Scientist: An aspartate near the target's C-terminus stands out, with both a lysine and another aspartate from the antibody beside it. The target is a YmgB/AriR family biofilm development regulator from Pantoea.

Target sequence: MAITHPTEAQIDTYIKSIDPLYVKAKAVIIKVENDLWLSNNMISNKEIIEELVAMLESEKEPHLLDTYRMALQMILDQTPDDVYQ

Starting antibody Fv, numbered sequentially along each chain: VH: DVQLQESGPSLVKPSQTLSLTCSVTGDSIGYKFWSWIRKFPGNRLEYMGYVVSPRVTHYNPSLKSRISITRDTSKNQYYLDLNSVTTEDTATYYCANSNLDYWGQGTLVTVSA VL: DIVLTQSPATLSVTPGNSVSLSCRASQSVYNRLHWYQQKSHESPRLLIKAASTLHSGIPSRFSGSGSGTDFTLSINSVETEDFGMYFCQQDYPSHQTFGGGTKLEIK

A model of the two together, with the target as the first chain:
């Protein structure tokens, strides 16, 4: 792909694809979604948030904490304020 | 839209605990990153930390032994406690939401004998 | 801690001219670099999120660019309301820091 005139969205997408923390955080979200689906057959952003918070509460390793914080921020960025209640 | 407002004392004596309240309207404080930031004389900003839940917090390493950020979801408020203050803690204190796009108006706290 | 170094410390400009403000990170923050404006007696105002995304309600004369360690805030045709302090801020990986600020003042 020629990158002389990429859109801001295309630039953001590329940066995220090479950001190791973003990639790991996305994988965590996918794992949480899969685990919740297997347990409940339905998932919501509220359930994902609650699971990520539980993971943050129990985790001590700094690199995993960074990954889980990024994952939580990614979900919160996609959740409208009034929907989460 | 979210509104935040800081409240608390404007004058605190050295060695005491600085305690501030942030009242949030227009959003539930639930599981979100609720932040405290301060601005020193001379326009230097310092991120102090955030709270998400009773056990999920993050504190600036320089403050970690002295700072506590807590919340009360029933009052829709969160709090800053800064122990053992000195005159170097004189600053304007702000509360802010997770994206730091909504800020309170700030409250000046002076630490003086 | 990731140190953000802003330059210049003070920038004098005649309204109508364009300026660029620099923020340099001590290590890569990818695109997790954000820009704020603070005028006297006001709270900081978010201008640019994630290096280049203009925040809602911010005039289009503001733009941001850069990634990794070198970032630029540009203001095309500075208006008198633009004078004040400008800060960059990063949140990568999780501990947030601010730059020391650039004061934009009338020439």
């Amino acid at each position: 792909m020629a990158i002389t005139h990429p859109t801001e969205a295309q630039i953001d997408t590329y940066i995220k694809s090479i950001d190791p923390l973003y990639v790991k955080a996305k994988a965590v979200i996918i794992k949480v979604e899969n685990d919740l689906w297997l347990s409940n057959n339905m998932i919501s952003n509220k359930e994902i948030i609650e699971e990520l918070v539980a993971m943050l509460e129990s985790e001590k390793e700094p690199h995993l904490l960074d990954t889980y914080r990024m994952a939580l921020q990614m979900i919160l960025d996609q959740t409208p304020d009034d929907v989460y209640q | 839209d979210v509104q935040l407002q800081e409240s608390g004392p404007s004058l605190v004596k050295p060695s005491q605990t600085l305690s501030l309240t942030c009242s949030v309207t227009g959003d539930s404080i639930g599981y979100k990153f609720w932040s405290w930031i301060r601005k020193f004389p001379g326009n230097r900003l310092e991120y102090m930390g955030y709270v998400v839940s009773p056990r999920v917090t993050h504190y600036n390493p320089s403050l970690k032994s002295r700072i506590s950020i807590t919340r009360d979801t029933s009052k829709n408020q969160y709090y800053l406690d800064l122990n053992s203050v000195t005159t170097e803690d004189t600053a304007t204190y702000y509360c802010a939401n997770s994206n730091l796009d909504y800020w309170g108006q700030g409250t000046l706290v002076t630490v003086s004998a | 801690d990731i140190v953000l170094t802003q330059s210049p410390a003070t920038l004098s400009v005649t309204p109508g001219n364009s300026v660029s403000l620099s923020c340099r990170a001590s290590q890569s923050v990818y695109n997790r670099l954000h820009w704020y404006q603070q005028k006297s007696h006001e709270s900081p105002r978010l201008l640019i999120k994630a290096a280049s995304t203009l925040h809602s309600g911010i005039p289009s004369r503001f733009s941001g660019s850069g990634s990794g360690t070198d970032f630029t805030l540009s203001i095309n045709s500075v208006e008198t309301e633009d004078f004040g302090m400008y800060f960059c801020q990063q949140d990568y990986p999780s501990h947030q820091t601010f730059g020391g600020g650039t004061k934009l003042e009338i020439k």

Colleague: That is the target's Asp81, at one end of a largely helical site. All structures and effects here are computed, by comparing predicted interfaces, and none is measured.

Scientist: What does the first round give, with glutamine in place of heavy Lys32, in CDR-H1?

Colleague: It is a far poorer predicted binder. The lysine forms a salt bridge with target Asp81, which neutral glutamine cannot, and that may be costly in this setting. The variant has no reliable pose from which to read new contacts.

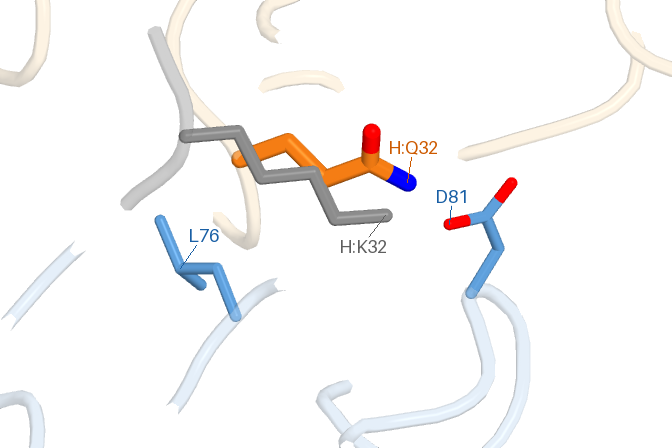
Glutamine in place of heavy Lys32, overlaid on the starting pose near Leu76 and Asp81, with the old side chain gray, the new orange and target residues blue. Throughout, dashed lines are the polar contacts of just the one model drawn; the text follows the consensus of the predictions, so the two can differ.

Scientist: And threonine in place of heavy Asp27, histidine in place of heavy Tyr31, and arginine in place of light Tyr30?

Colleague: The calculation strongly disfavors the set. Heavy Asp27 lies against target Asp81, heavy Tyr31 against target Ile49, Glu50, Val53 and Tyr84, and light Tyr30 against target Ile15, Asp19 and Pro20. No dependable pose emerges, and the blame cannot be divided.

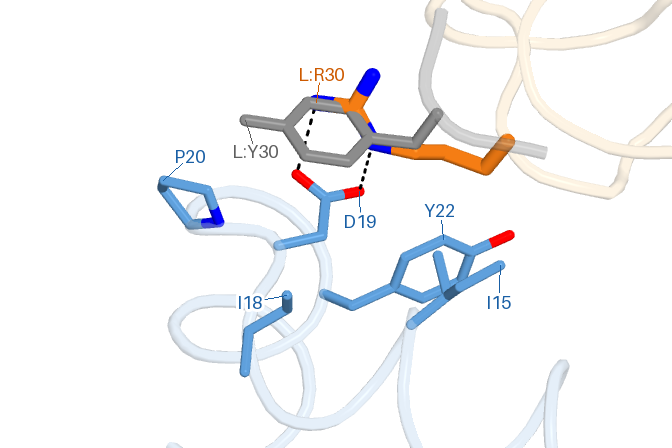
Arginine in place of light Tyr30, near target Ile15, Asp19 and Pro20.

Scientist: What about arginine in place of light Tyr30 alone, in CDR-L1?

Colleague: That is expected to reduce affinity sharply, leaving the placement uncertain. Arginine could in principle pair with target Asp19, but a flat ring probably covers the neighboring isoleucine and proline better.

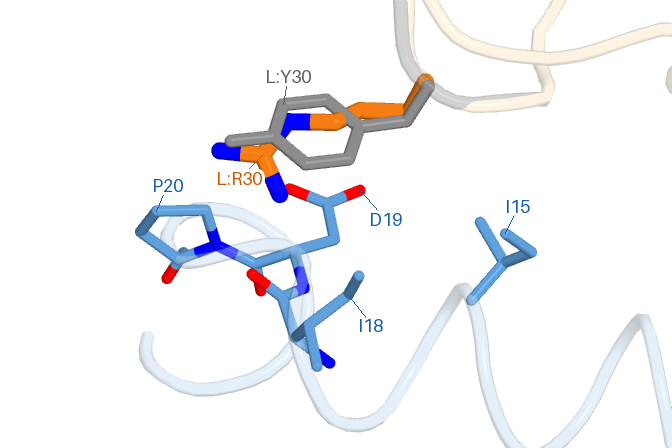
Arginine in place of light Tyr30, overlaid near target Ile15, Asp19 and Pro20.

Scientist: Threonine in place of heavy Val56, in CDR-H2?

Colleague: It underperforms badly in silico, with no settled pose. Valine rests on target Leu56 and Glu57. Threonine is similar in shape but trades a methyl for a hydroxyl, which may suit the leucine poorly.

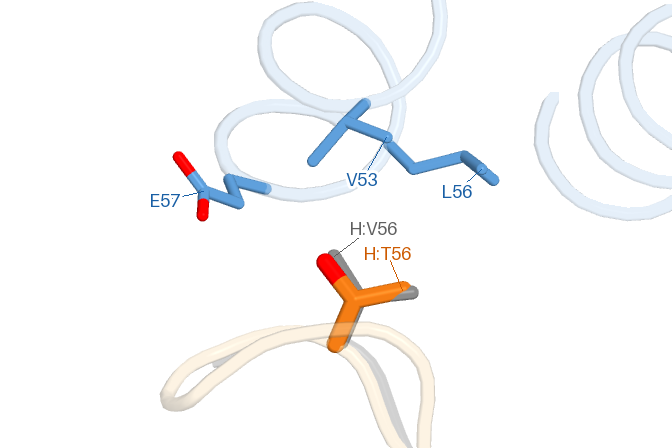
Threonine in place of heavy Val56, overlaid near target Leu56 and Glu57.

Scientist: Next door, methionine in place of heavy Arg55?

Colleague: A much weaker binder is expected. The arginine lies along target Glu57, and although no salt bridge appears, its charge may help beside that acid. Methionine is neutral, and its variant cannot be placed with confidence.

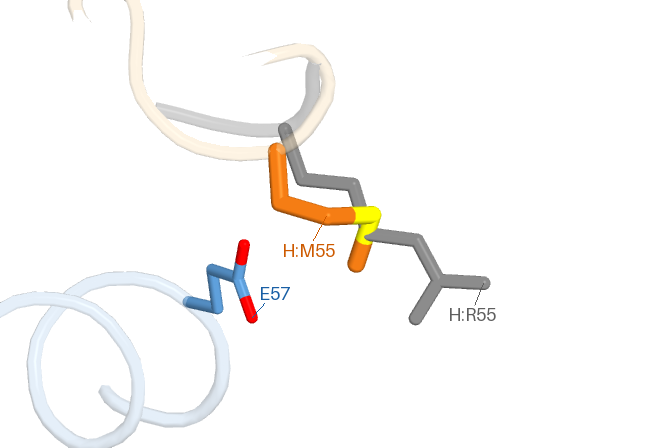
Methionine in place of heavy Arg55, overlaid near target Glu57.

Scientist: How does phenylalanine in place of heavy Tyr50, also in CDR-H2, fare?

Colleague: It is heavily disfavored by the calculation. Tyrosine hydrogen-bonds to target Arg69, and phenylalanine lacks only the hydroxyl. That suggests the bond matters, though the new pose is too uncertain to confirm it.

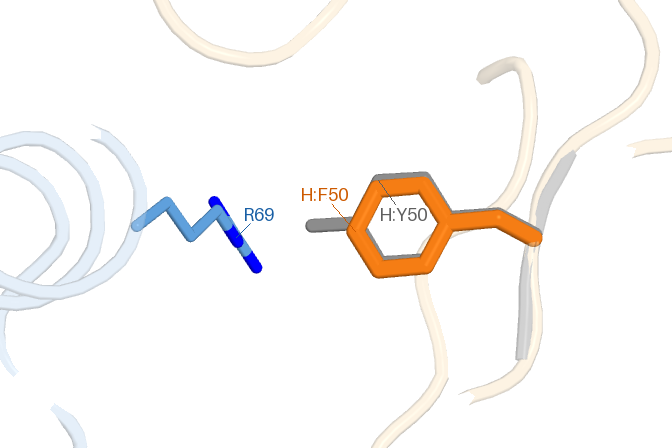
Phenylalanine in place of heavy Tyr50, overlaid near target Arg69.

Scientist: And isoleucine in place of light Pro93, in CDR-L3?

Colleague: Predicted affinity falls steeply, and no clear pose remains. Proline sits against target Asp66. Its rigidity may also position light Tyr92, which hydrogen-bonds to target Asp19, and light Ser94, which bonds to target Asp66 and Arg69.

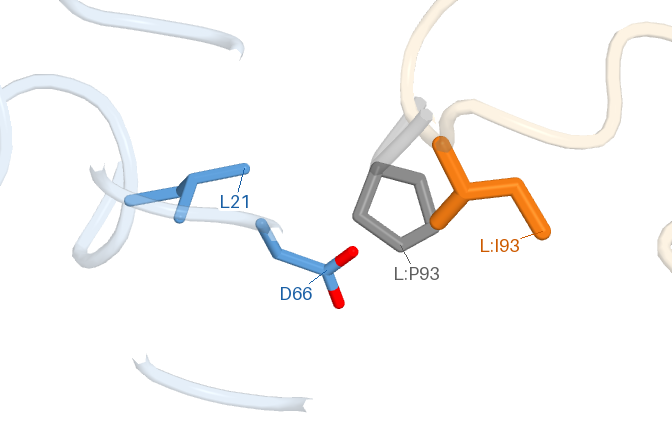
Isoleucine in place of light Pro93, overlaid near target Leu21 and Asp66.

Scientist: What happens with arginine in place of heavy Lys32?

Colleague: This is a far poorer predicted binder, without a trustworthy pose. Arginine keeps the charge that pairs with target Asp81, so charge alone is not enough. Its bulkier tip may fit badly.

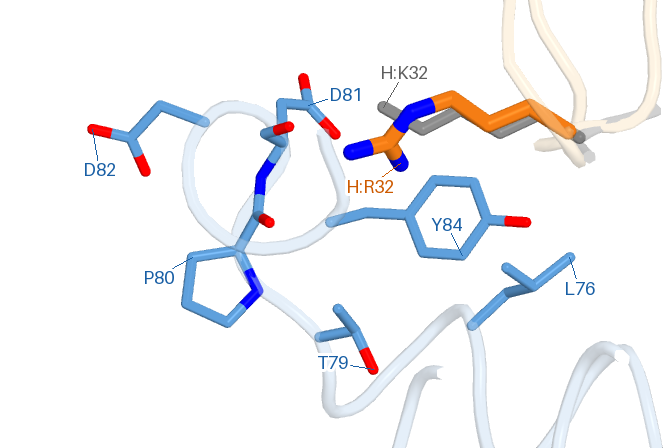
Arginine in place of heavy Lys32, overlaid near target Leu76, Asp81 and Tyr84.

Scientist: Aspartate in place of heavy Val56?

Colleague: The calculation disfavors it by a wide margin. The pose is unresolved, but the replacement would put a negative charge where valine meets target Leu56 and Glu57, a likely mismatch with both.

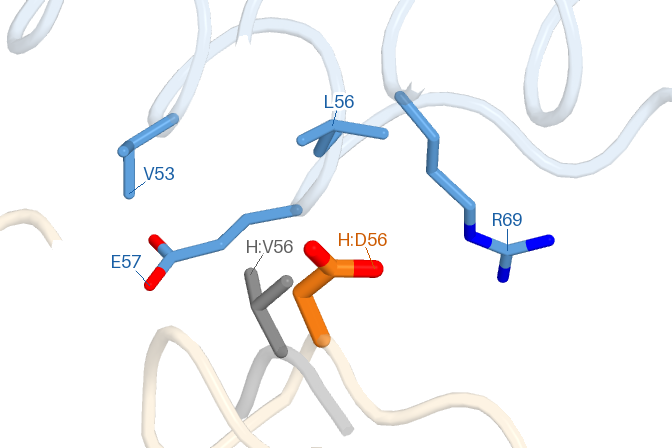
Aspartate in place of heavy Val56, near target Leu56, Glu57 and Arg69.

Scientist: Now tryptophan in place of heavy Tyr31, with histidine in place of both heavy Phe33 and light Tyr30?

Colleague: Together they are expected to reduce affinity greatly. Both tyrosines cover partly hydrophobic patches, and heavy Phe33, in CDR-H1, leans on target Leu72 and Leu76. Tryptophan is larger and histidine more polar, but with no firm pose the cause stays open.

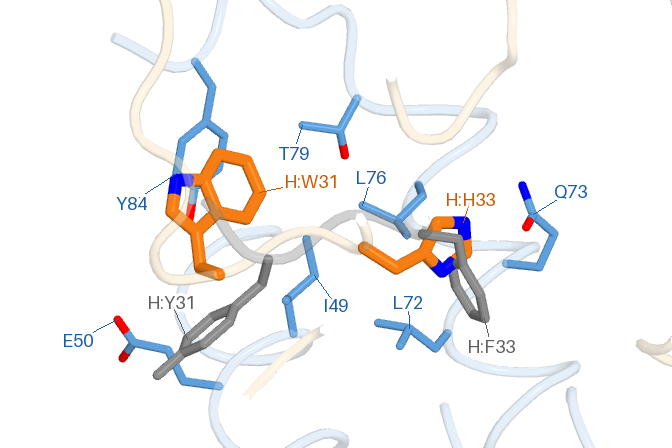
Tryptophan in place of heavy Tyr31 and histidine in place of heavy Phe33, near target Ile49, Leu72 and Leu76.

Scientist: On the heavy chain, alanine in place of Gly30, leucine in place of Arg55 and isoleucine in place of Val56?

Colleague: The trio underperforms severely in silico, with no convincing pose. The glycine only grazes target Tyr84. The other replacements remove a charge beside target Glu57 and add bulk beside target Leu56, and any of the three could be responsible.

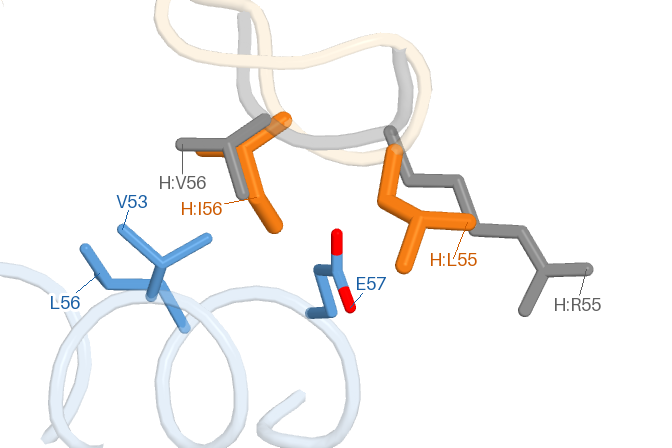
Leucine in place of heavy Arg55 and isoleucine in place of heavy Val56, overlaid near target Leu56 and Glu57.

Scientist: Asparagine in place of heavy Asp27, in CDR-H1?

Colleague: That is expected to enhance affinity greatly, and it becomes the current lead. Aspartate holds a negative charge close to target Asp81. Asparagine hydrogen-bonds to that residue and to the backbone of target Asp82, apparently turning repulsion into attraction at almost the same size. Light Ser52 also gains contact with target Glu8.

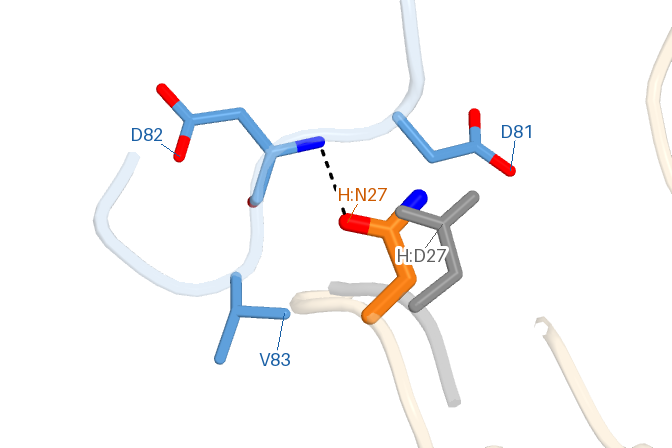
Asparagine in place of heavy Asp27, near target Asp81 and Asp82.

Scientist: On that lead, glutamine in place of heavy Lys32?

Colleague: It is expected to be a much weaker binder, with no reliable pose. Here the lysine touches target Leu76 as well as pairing with Asp81, and giving up that pairing again seems costly.

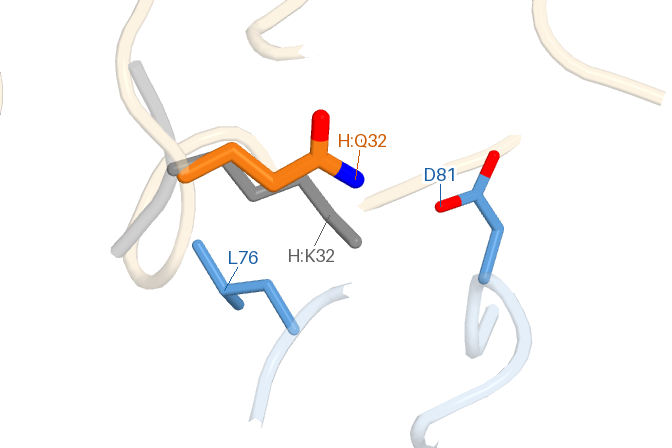
Glutamine in place of heavy Lys32, overlaid on the lead's pose near target Leu76 and Asp81.

Scientist: And glutamine in place of heavy Lys32 together with leucine in place of heavy Ile29 and arginine in place of heavy Leu100, in CDR-H3?

Colleague: This combination outperforms the current lead in silico, and all three carry forward. Glutamine keeps the contact with target Leu76 without the salt bridge, while positions 29 and 100 have no consistent target contact before or after. Around target Asp81, heavy Asn27 loses its packing, heavy Tyr102 gains some, and heavy Asp101 brings a like charge close. These contacts do not explain the gain, but the lysine is evidently dispensable in some settings.

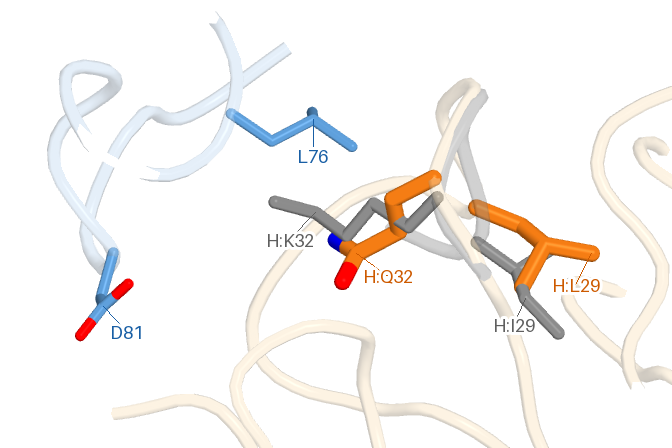
Glutamine in place of heavy Lys32 and leucine in place of heavy Ile29, near target Leu76 and Asp81.

Scientist: Lysine in place of light Tyr30?

Colleague: It is a poorer predicted binder. The tyrosine now spans target Ile15, Ile18, Asp19 and Pro20, whereas lysine touches only Asp19, so lost hydrophobic cover is the likely cost. Heavy Val52 also loses target Leu72, and light Ser67 loses target Ile15, although heavy Asn27 gains a hydrogen bond to target Gln85.

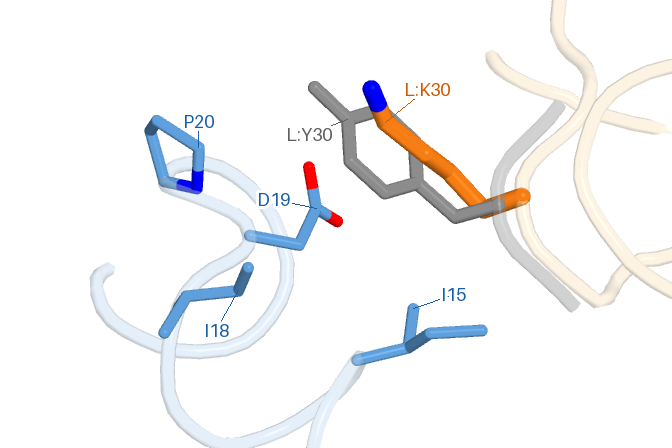
Lysine in place of light Tyr30, near target Ile15, Ile18, Asp19 and Pro20.

Scientist: Valine in place of heavy Gly26, serine in place of heavy Asn27, and phenylalanine in place of light Tyr30?

Colleague: Predicted affinity is essentially unchanged, so the current lead stays. Position 26 remains out of steady contact, and serine bonds to the backbone of target Gln85, which asparagine only brushes. Phenylalanine covers the same four target residues as tyrosine, suggesting that the ring matters more than the hydroxyl, though the replacements could offset each other.

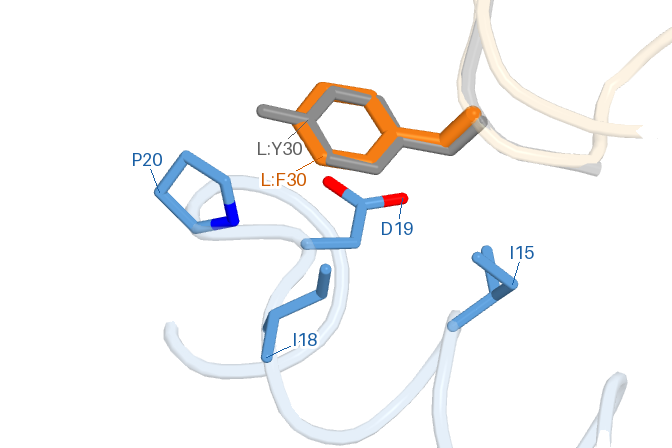
Phenylalanine in place of light Tyr30, near target Ile15, Ile18, Asp19 and Pro20.

Scientist: Proline in place of heavy Asp101, in CDR-H3?

Colleague: The calculation favors it, making this the current lead. The negative charge near target Asp81 disappears, and proline makes no steady contact itself. Heavy Arg100 now forms a salt bridge with target Asp81 and hydrogen-bonds to the backbone of target Leu76 and Thr79, while light Ser94 loses its packing on target Arg69. Removing the acid, and perhaps stiffening the loop, may let the arginine engage.

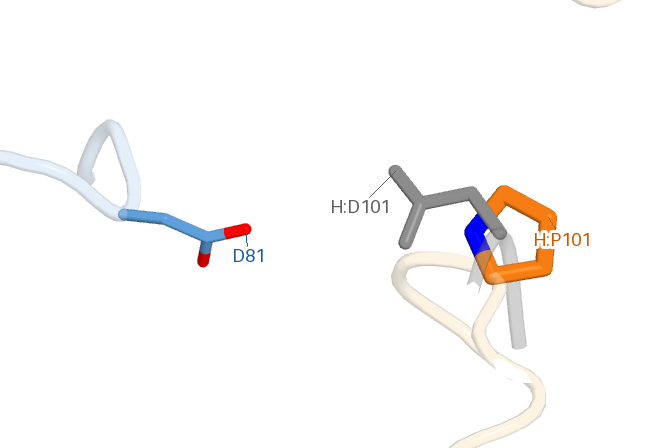
Proline in place of heavy Asp101, near target Asp81.

Scientist: Tyrosine in place of heavy Phe33?

Colleague: It is expected to be a weaker binder. The ring still meets target Leu72, Gln73 and Leu76, and gains a hydrogen bond to the backbone of target Arg69, while light Arg32 gains a salt bridge with target Asp77. However, heavy Tyr50 loses its bond to target Arg69, and light Tyr30 loses target Ile18. Those losses may outweigh the gains.

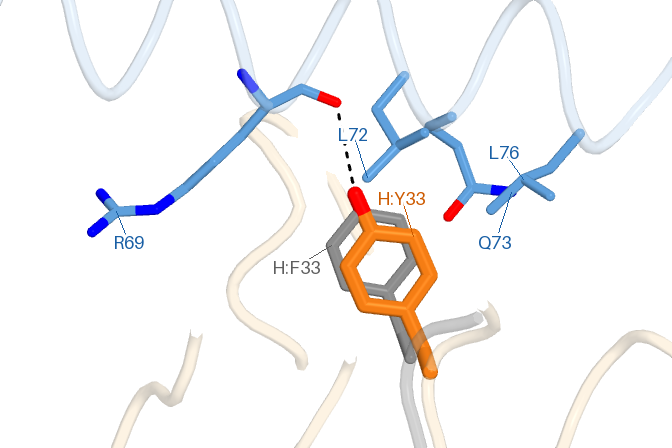
Tyrosine in place of heavy Phe33, near target Arg69, Leu72, Gln73 and Leu76.

Scientist: Which design is best overall?

Colleague: The one carrying heavy Asn27, Leu29, Gln32, Arg100 and Pro101, with the light chain unchanged. It is a far better predicted binder than the start, and its interface is modelled with confidence.

Its sequences: VH: DVQLQESGPSLVKPSQTLSLTCSVTGNSLGYQFWSWIRKFPGNRLEYMGYVVSPRVTHYNPSLKSRISITRDTSKNQYYLDLNSVTTEDTATYYCANSNRPYWGQGTLVTVSA VL: DIVLTQSPATLSVTPGNSVSLSCRASQSVYNRLHWYQQKSHESPRLLIKAASTLHSGIPSRFSGSGSGTDFTLSINSVETEDFGMYFCQQDYPSHQTFGGGTKLEIK

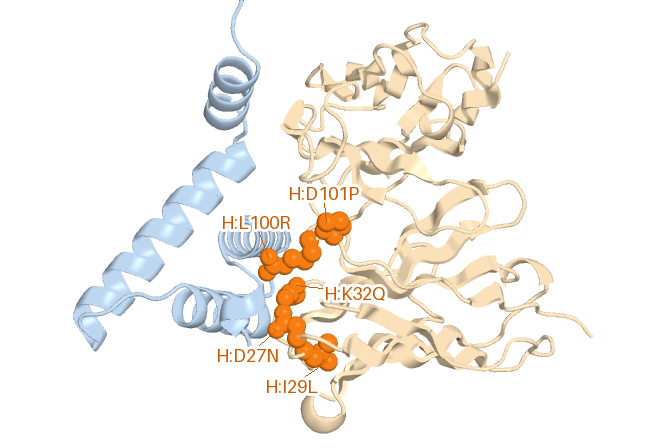
The final complex, with the target pale blue, the binder pale orange and the side chains that differ from the start as orange spheres.

Scientist: So what does this target want from a binder?

Colleague: Around its Asp81, the predictions favor hydrogen-bond donors and a well-placed positive charge, supplied here by heavy Asn27, Tyr102 and Arg100, with no acid at heavy 27 or 101. They favor rings on the hydrophobic patches: light Tyr30, or possibly phenylalanine, over target Ile15 and Pro20, heavy Tyr31 over target Ile49 and Val53, and heavy Phe33 over target Leu72 and Leu76. They also favor keeping heavy Tyr50 for target Arg69, heavy Arg55 and Val56 beside target Glu57 and Leu56, and light Pro93. They disfavor a positive charge at light 30, polar side chains at heavy 56, a hydroxyl on the heavy 33 ring, and replacing heavy Lys32 on its own.